The target is a carrier domain-containing protein from Bacteroidota.

Target sequence: MTKDEIKAEIKGVIEPYVMQKELLDNLSDEIQLIGDLKINSAHVVDIVLDIEEKYDITIDDESINKMNTIGEAIEVILEKMKKD

Starting nanobody, numbered sequentially along the chain: EVQLVESGGGLVQPGGSLRLSCAASGFTSDGPNIIHWVRRAPGKGEELVARIYVRRGRTYYADSVKGRFTISADISKNTAYLQMNSLRVEDTAVYYCARLGYDEINDRLRVYLDHWGQGTLVTVSS

Computed backbone of the complex, before any changes:
């Protein structure tokens, strides 16, 4: 899968956790899940589990700490998919 | 305040079984509530054995224990369990349960094991 395809799918995964939907209109790689999209920090863990289920991958605790922006999340997903 | 207490360790022969319990108290209802079982063998580092996301039931096992160990949870009792079957000498270790916590620093999530039990010794010996 390409990075653009993953970004589009991530938008769908995070949408239920974003209160102001207009924040999703132009997702760049540097957009922060908490700081920019205003997602509750506890729900970032829920997003990680939704991603694990969607792609059938395992995201370890260290990798969760590297998933705070859209670009970071894409890179972790690509990395974990290679091992599957 | 969150507290974790392990029990169920002991001496068992190779091929035997043990069930470990991790009784929790003081959990908040709003957290992710992910419980890990971690073990430390004498003179060795920590090994993640199993993990459960209590609310969803999703589990993870280290390759060294897959097919032999089962992690589970009973939400009504605030207790997680590790069923250990087909035990081997190399499974000898102090087993700890730990909770994955999180905090937010400068709008970034950080997760870490923030509460640990005091451990329960499992000895597998003929």
């Amino acid at each position: 899968m390409t990075k653009d395809e993953i970004k589009a799918e991530i938008k769908g995964v995070i949408e239920p956790y974003v209160m102001q939907k207009e924040l999703l209109d132009n997702l760049s790689d540097e957009i922060q899940l908490i700081g920019d999209l205003k997602i509750n920090s506890a729900h970032v863990v829920d997003i990680v589990l939704d991603i694990e289920e969607k792609y059938d991958i395992t995201i370890d605790d260290e990798s969760i700490n590297k998933m705070n922006t859209i670009g970071e999340a894409i890179e972790v997903i690509l990395e974990k998919m290679k091992k599957d | 305040e969150v507290q974790l207490v392990e029990s169920g360790g002991g001496l068992v022969q190779p091929g035997g079984s043990l069930r470990l319990s991790c009784a929790a108290s003081g959990f908040t209802s709003d957290g992710p509530n992910i419980i890990h079982w971690v073990r430390r063998a004498p003179g060795k580092g920590e090994e993640l054995v199993a993990r459960i996301y209590v609310r969803r039931g999703r589990t993870y096992y280290a390759d060294s224990v897959k097919g032999r160990f089962t992690i589970s949870a009973d939400i009504s009792k605030n207790t997680a369990y590790l069923q250990m079957n087909s035990l081997r000498v190399e499974d000898t270790a102090v087993y700890y349960c730990a909770r994955l916590g999180y905090d937010e620093i400068n709008d970034r999530l950080r997760v870490y094991l923030d509460h640990w039990g005091q451990g329960t010794l499992v000895t597998v010996s003929s």

All structures and binding effects described here are inferred by computation, not measured.

## Step 1: Arg56Tyr

Arg56Tyr, in the binder's CDR2, is predicted to weaken binding, so the starting design remains the incumbent. Tyrosine still lies against target Leu49 but cannot replace arginine's salt bridges to target Asp50 and Glu53, suggesting that positive charge matters here.

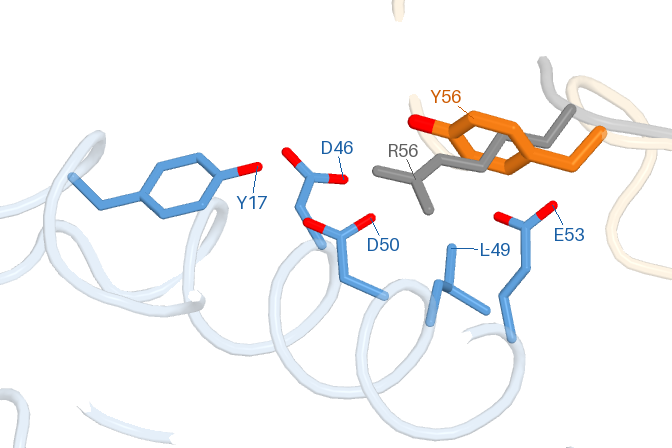
Arg56Tyr, with the old side chain in gray, the new in orange, and target Asp46, Leu49, Asp50 and Glu53 in blue. Throughout, dashed lines are the polar contacts of just the one model drawn; the text goes by what most predictions agree on, which may be fewer bonds.

## Step 2: Glu104Thr

Glu104Thr in CDR3 leaves predicted affinity about the same and is not kept. Threonine retains the contact with target Ile34 and loses that with target Ser41, which appears dispensable.

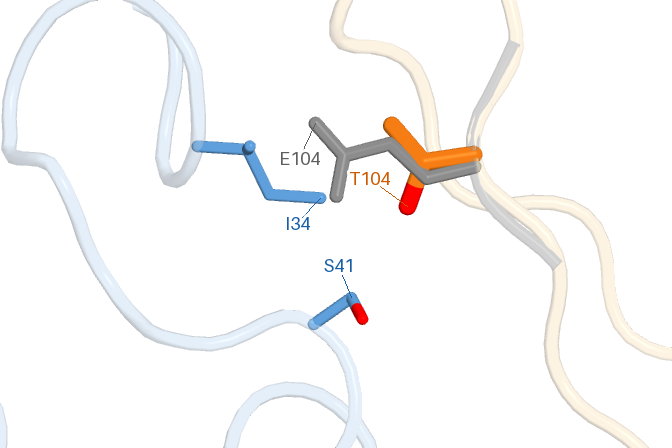
Glu104Thr with target Ile34 and Ser41.

## Step 3: Tyr102Ile/Asp103Tyr

Predicted affinity is higher with Tyr102Ile/Asp103Tyr, and both CDR3 mutations enter the incumbent. Position 102 keeps target Ser41 and trades target Ala42 for Val45, a suitable hydrophobic partner for isoleucine, while binder Pro32 loses its own contact with that valine. Position 103 has no stable contact before or after, although removing a negative charge may help against this acidic target. Neither mutation can be credited alone.

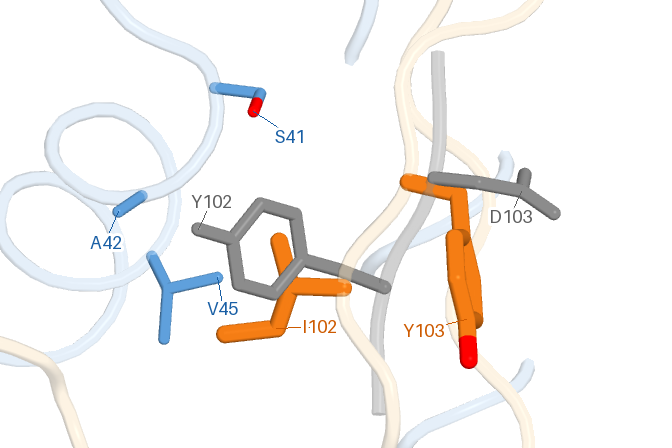
Tyr102Ile/Asp103Tyr with target Ser41, Ala42 and Val45.

## Step 4: Arg56Met/Val111Tyr

Arg56Met/Val111Tyr is predicted to weaken binding greatly and is discarded. In the incumbent, Arg56 pairs with target Asp46, Asp50 and Glu53, while CDR3 Val111 rests against target Asp61 and Ile64 and hydrogen-bonds through its backbone to target Asn65. Lost charge and added bulk are plausible causes, but the mutant cannot be placed reliably on the target, so its contacts are unknown.

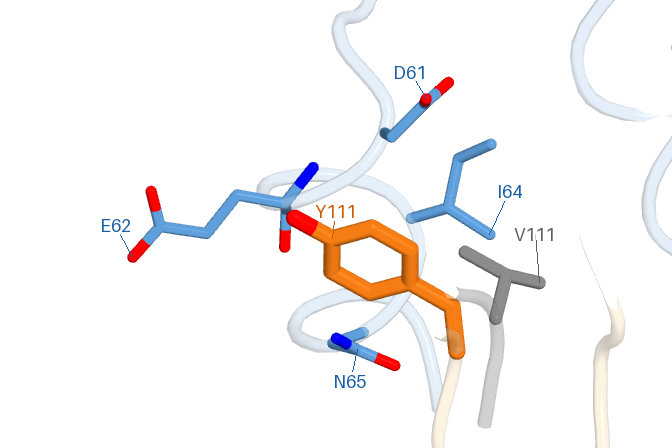
Val111Tyr with target Asp61, Glu62, Ile64 and Asn65.

## Step 5: Tyr53Val

Tyr53Val in CDR2 is predicted to strengthen binding and is carried forward. Both side chains touch target Leu49. Elsewhere, binder Arg58 gains a salt bridge to target Asp56 and binder Leu109 reaches target Val45 and Ile64, while binder Arg55 loses its bridge to target Asp46. The smaller residue may let the loops settle more closely.

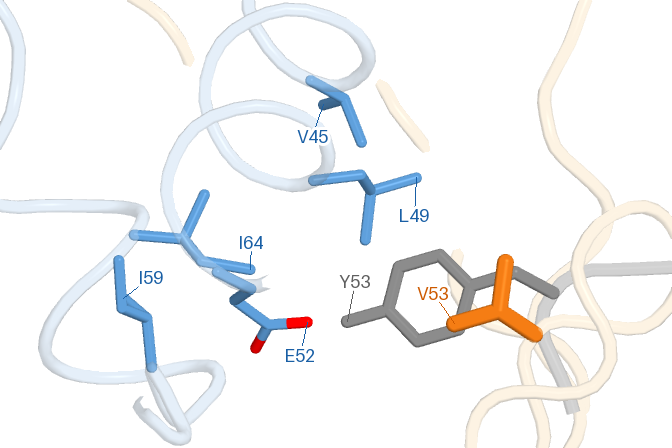
Tyr53Val with target Val45, Leu49, Glu52, Ile59 and Ile64.

## Step 6: Arg58Thr

With Arg58Thr in CDR2, predicted affinity is lower, and the incumbent stands. Arginine forms salt bridges to target Glu52 and Asp56 and hydrogen bonds to the target backbone at Glu52 and Ile57. The short, neutral threonine makes no lasting contact, which probably explains the decline.

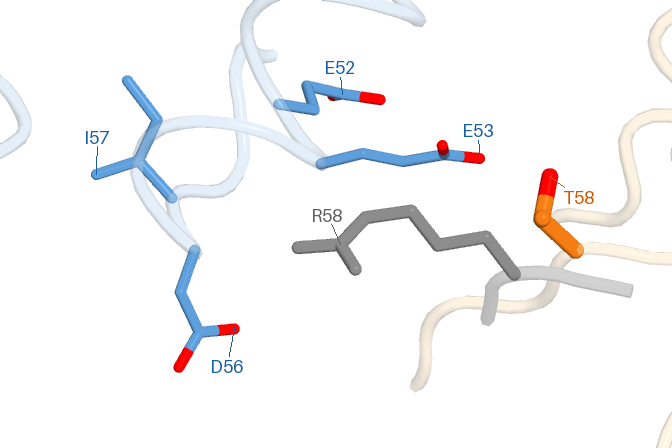
Arg58Thr with target Glu52, Glu53, Asp56 and Ile57.

## Step 7: Asp30Asn

Predicted affinity is essentially unchanged by Asp30Asn, which is not adopted. Neither side chain engages the target consistently from this CDR1 position.

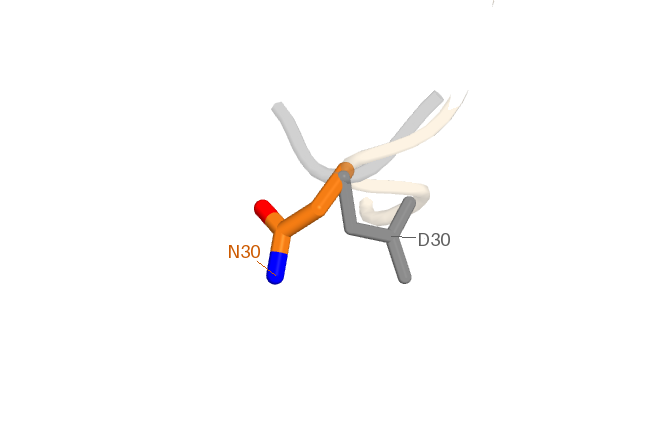
Asp30Asn, with no target residue close enough to draw.

## Step 8: Asp107Ile/Val111Trp

The CDR3 pair Asp107Ile/Val111Trp gives much lower predicted affinity and is rejected. Position 107 leaves target Gly35 and only grazes nearby residues. Trp111 touches target Val45 and Ile64 but lacks valine's contact with target Asp61 and backbone hydrogen bond to target Asn65. Binder Arg58, Leu100 and Ile102 also lose contacts. The bulky indole may displace the loop, though either mutation could contribute.

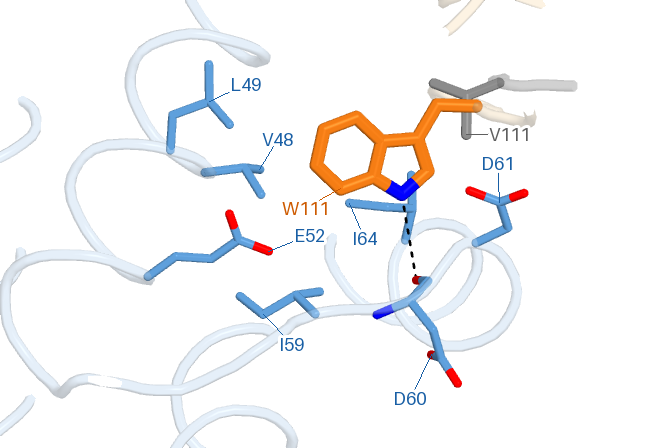
Val111Trp with target residues including Val48, Leu49, Asp61 and Ile64.

## Step 9: Val111Leu

Val111Leu is predicted to weaken binding sharply, so valine stays. Leucine preserves the contact with target Ile64 and the backbone bond to target Asn65, but leans on that asparagine instead of target Asp61. Binder Leu109 loses target Val44, and binder Arg58 its bridge to target Asp56. So large an effect from a conservative mutation suggests a site closely fitted to the compact, β-branched valine.

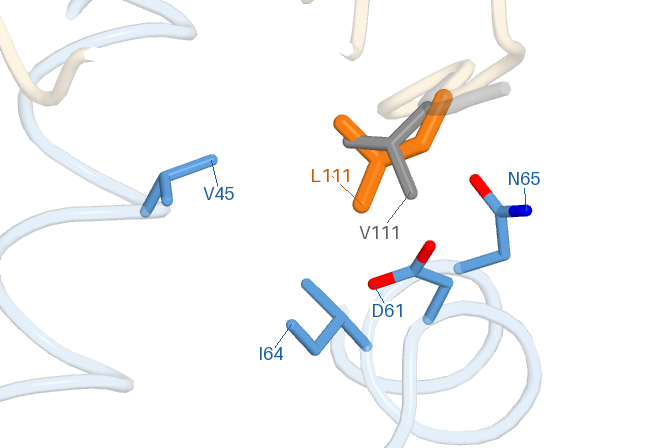
Val111Leu with target Val45, Asp61, Ile64 and Asn65.

## Step 10: Arg55Glu

Predicted affinity is higher with Arg55Glu in CDR2, which joins the incumbent. Neither residue holds a stable contact with the target in this background, so the contacts do not explain why reversing the charge helps.

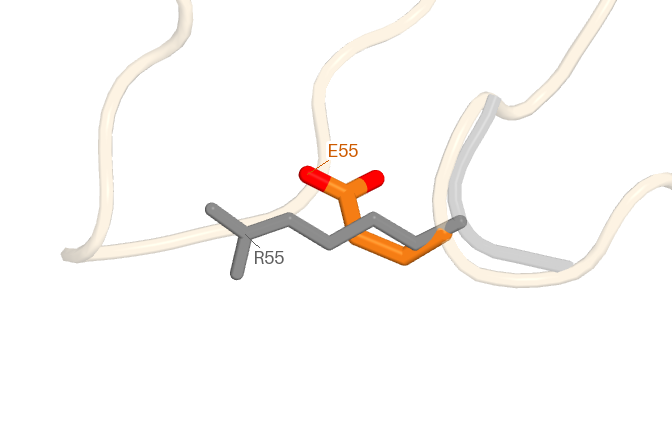
Arg55Glu, with no target residue near enough to show.

## Step 11: Arg56Met

Arg56Met alone lowers predicted affinity and is dropped. Methionine preserves the nonpolar contact with target Leu49 but forfeits the salt bridges to target Asp46, Asp50 and Glu53 and a hydrogen bond to the Asp46 backbone. A long side chain without the charged tip appears insufficient.

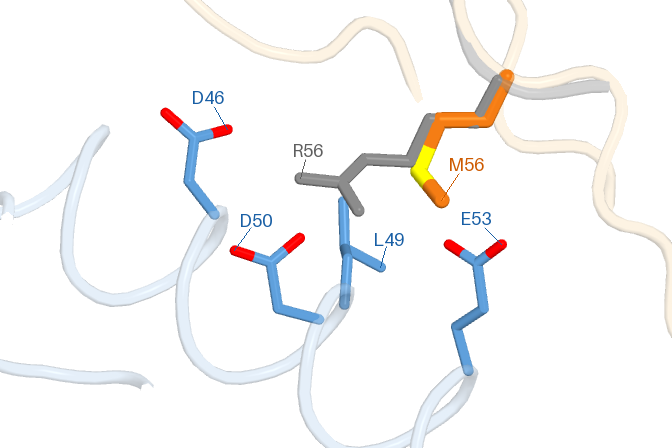
Arg56Met with target Asp46, Leu49, Asp50 and Glu53.

## Step 12: Leu113Asp

Leu113Asp in CDR3 is predicted to weaken binding and is not retained. Leucine only brushes target Asp61, whereas aspartate puts a like charge beside it. Repulsion is the likely cause, as binder His36 loses its hydrogen bond to Asp61 and binder Leu100 its packing there.

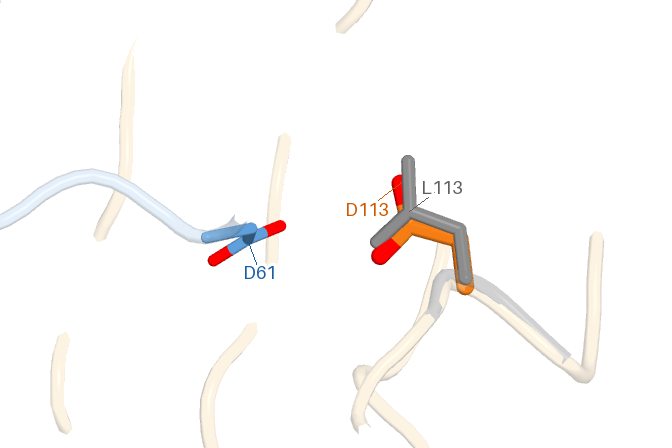
Leu113Asp with target Asp61.

## Step 13: Arg56Trp

For Arg56Trp, predicted affinity is lower than for the incumbent, which keeps arginine. Tryptophan covers target Asp46, Leu49 and Asp50, but this broader packing apparently cannot compensate for the lost salt bridges and hydrogen bond.

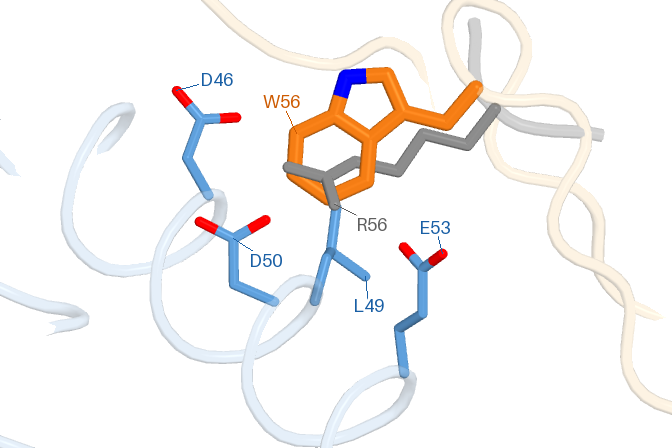
Arg56Trp with target Asp46, Leu49, Asp50 and Glu53.

## Step 14: Ile102Tyr

The reversion Ile102Tyr has little effect on predicted affinity, and isoleucine stays. Tyrosine keeps target Val45 and exchanges target Ser41 for Ala42, while binder Ile34 gains target Leu49. This tolerance hints that Asp103Tyr contributes to the gain in step 3, although the background now differs.

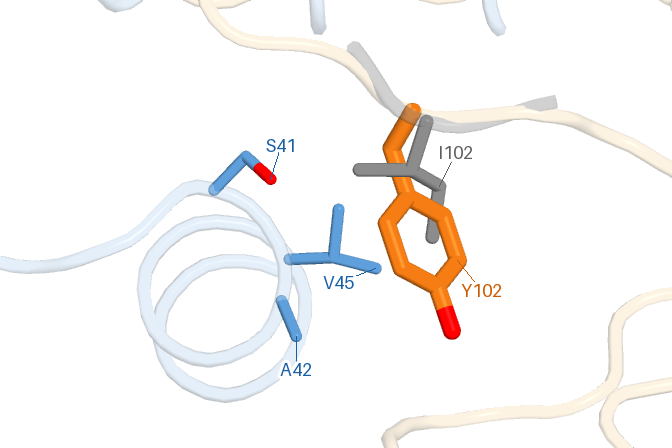
Ile102Tyr with target Ser41, Ala42 and Val45.

## Step 15: Pro32Leu/Ile34Pro

Predicted affinity is far lower with Pro32Leu/Ile34Pro in CDR1, and neither mutation is kept. The incumbent's Pro32 sits against target Val45 and Leu49, whereas leucine merely skims target Asp46 and Leu49. Binder position 34 loses its faint touch on target Val45, and binder Leu109 also loses that partner. Relocating a rigid proline may reshape the loop, but the two effects cannot be separated.

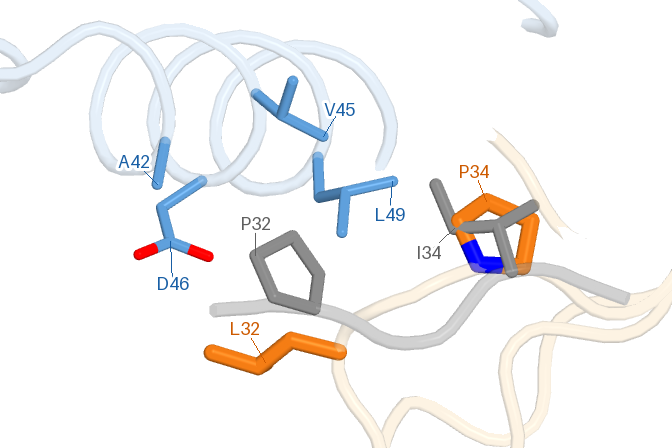
Pro32Leu/Ile34Pro with target Ala42, Val45, Asp46 and Leu49.

## Step 16: Ile102Tyr/Asp107Asn

Ile102Tyr/Asp107Asn roughly matches the incumbent in predicted affinity and does not replace it. Tyr102 again meets target Ala42 and Val45. Asn107 rests on target Gly35 as aspartate does, suggesting that this contact needs no charge.

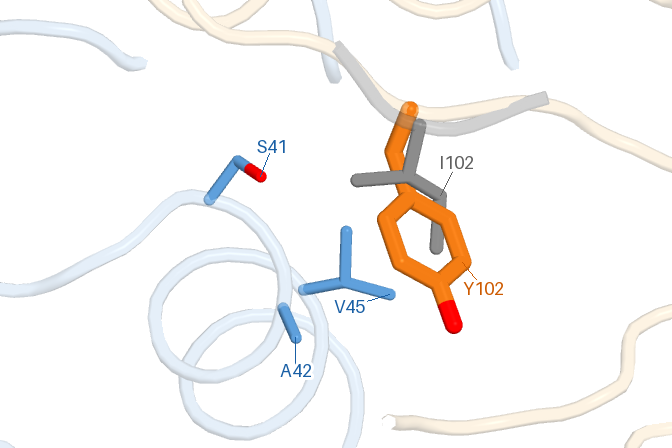
Ile102Tyr in the double mutant, with target Ser41, Ala42 and Val45.

## Step 17: Pro32Arg

Pro32Arg is predicted to weaken binding and is set aside. Arginine gives up proline's contacts with target Val45 and Leu49 for a hydrogen bond to the target Ala42 backbone and a salt bridge to target Asp46. Binder Arg56 meanwhile loses both its bonds to Asp46, so the new charge seems to compete for a partner already in use.

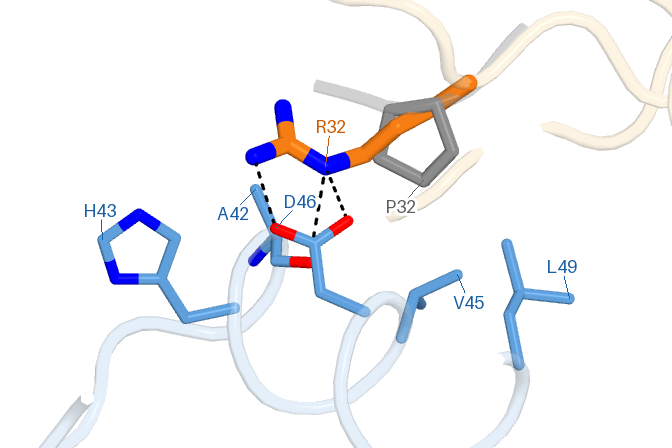
Pro32Arg with target Ala42, Val45, Asp46 and Leu49.

## Step 18: Ile102Gln

Lower predicted affinity follows Ile102Gln, leaving the incumbent in place. Glutamine touches target Val45 but not target Ser41, which binder Glu104 picks up. Since tyrosine also gives up that serine without penalty, glutamine's polarity beside the valine is the likelier cause.

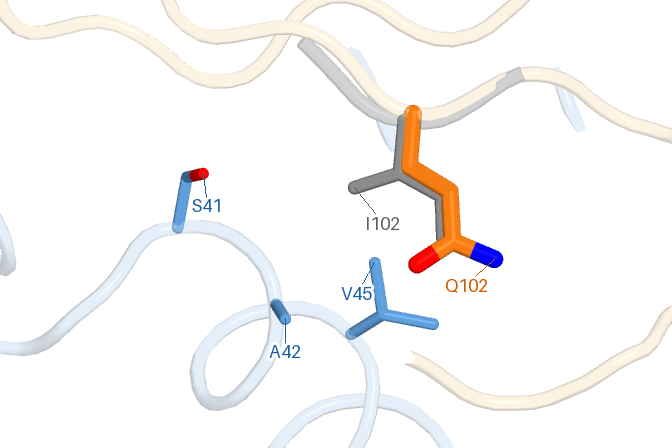
Ile102Gln with target Ser41, Ala42 and Val45.

## Step 19: Leu100Phe/Tyr103Asp

Leu100Phe/Tyr103Asp in CDR3 is predicted to weaken binding greatly and is rejected. Phenylalanine adds target Val45 and Ile64 to leucine's contact with target Asp61, while either residue at 103 scarcely reaches target Ser41. These contacts do not explain the loss; crowding by the ring or the restored negative charge could contribute.

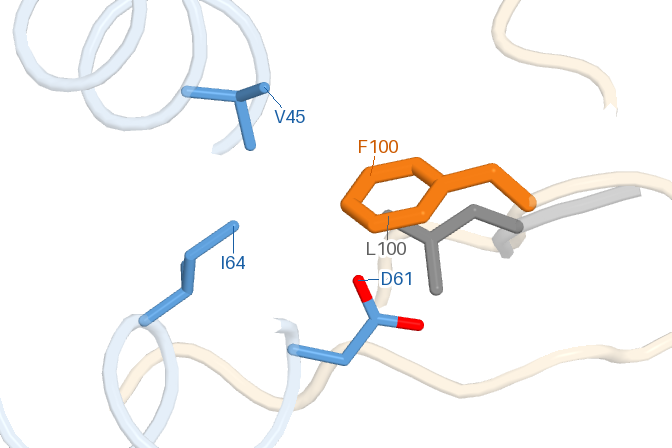
Leu100Phe with target Val45, Asp61 and Ile64.

## Final design

The best design carries Tyr53Val/Arg55Glu/Tyr102Ile/Asp103Tyr. Its predicted affinity is much higher than that of the starting nanobody, and its interface is modelled with confidence.

Final sequence: EVQLVESGGGLVQPGGSLRLSCAASGFTSDGPNIIHWVRRAPGKGEELVARIVVERGRTYYADSVKGRFTISADISKNTAYLQMNSLRVEDTAVYYCARLGIYEINDRLRVYLDHWGQGTLVTVSS

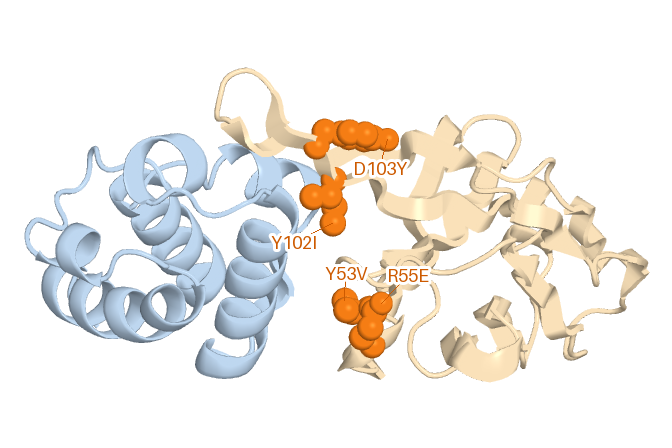
The final complex, with the target in pale blue, the binder in pale orange and the mutated side chains as orange spheres.

The predictions favor a binder that combines CDR2 arginines with compact hydrophobic packing. Binder Arg56 engages target Asp46, Asp50 and Glu53, and binder Arg58 engages target Glu52 and Asp56; every neutral replacement tried lowers predicted affinity. On the nonpolar surface, the preferred binder residues are Pro32 against target Val45 and Leu49, the small Val53 against target Leu49, isoleucine or tyrosine at 102 against target Val45, and especially Val111 against target Asp61 and Ile64. Binder His36, Arg51, Tyr60, Arg108 and Leu109 also support the modelled interface, but are untested by mutation.

The predictions disfavor enlarging binder position 111, placing glutamine at 102, bringing an acid next to target Asp61, and adding an arginine that competes with binder Arg56.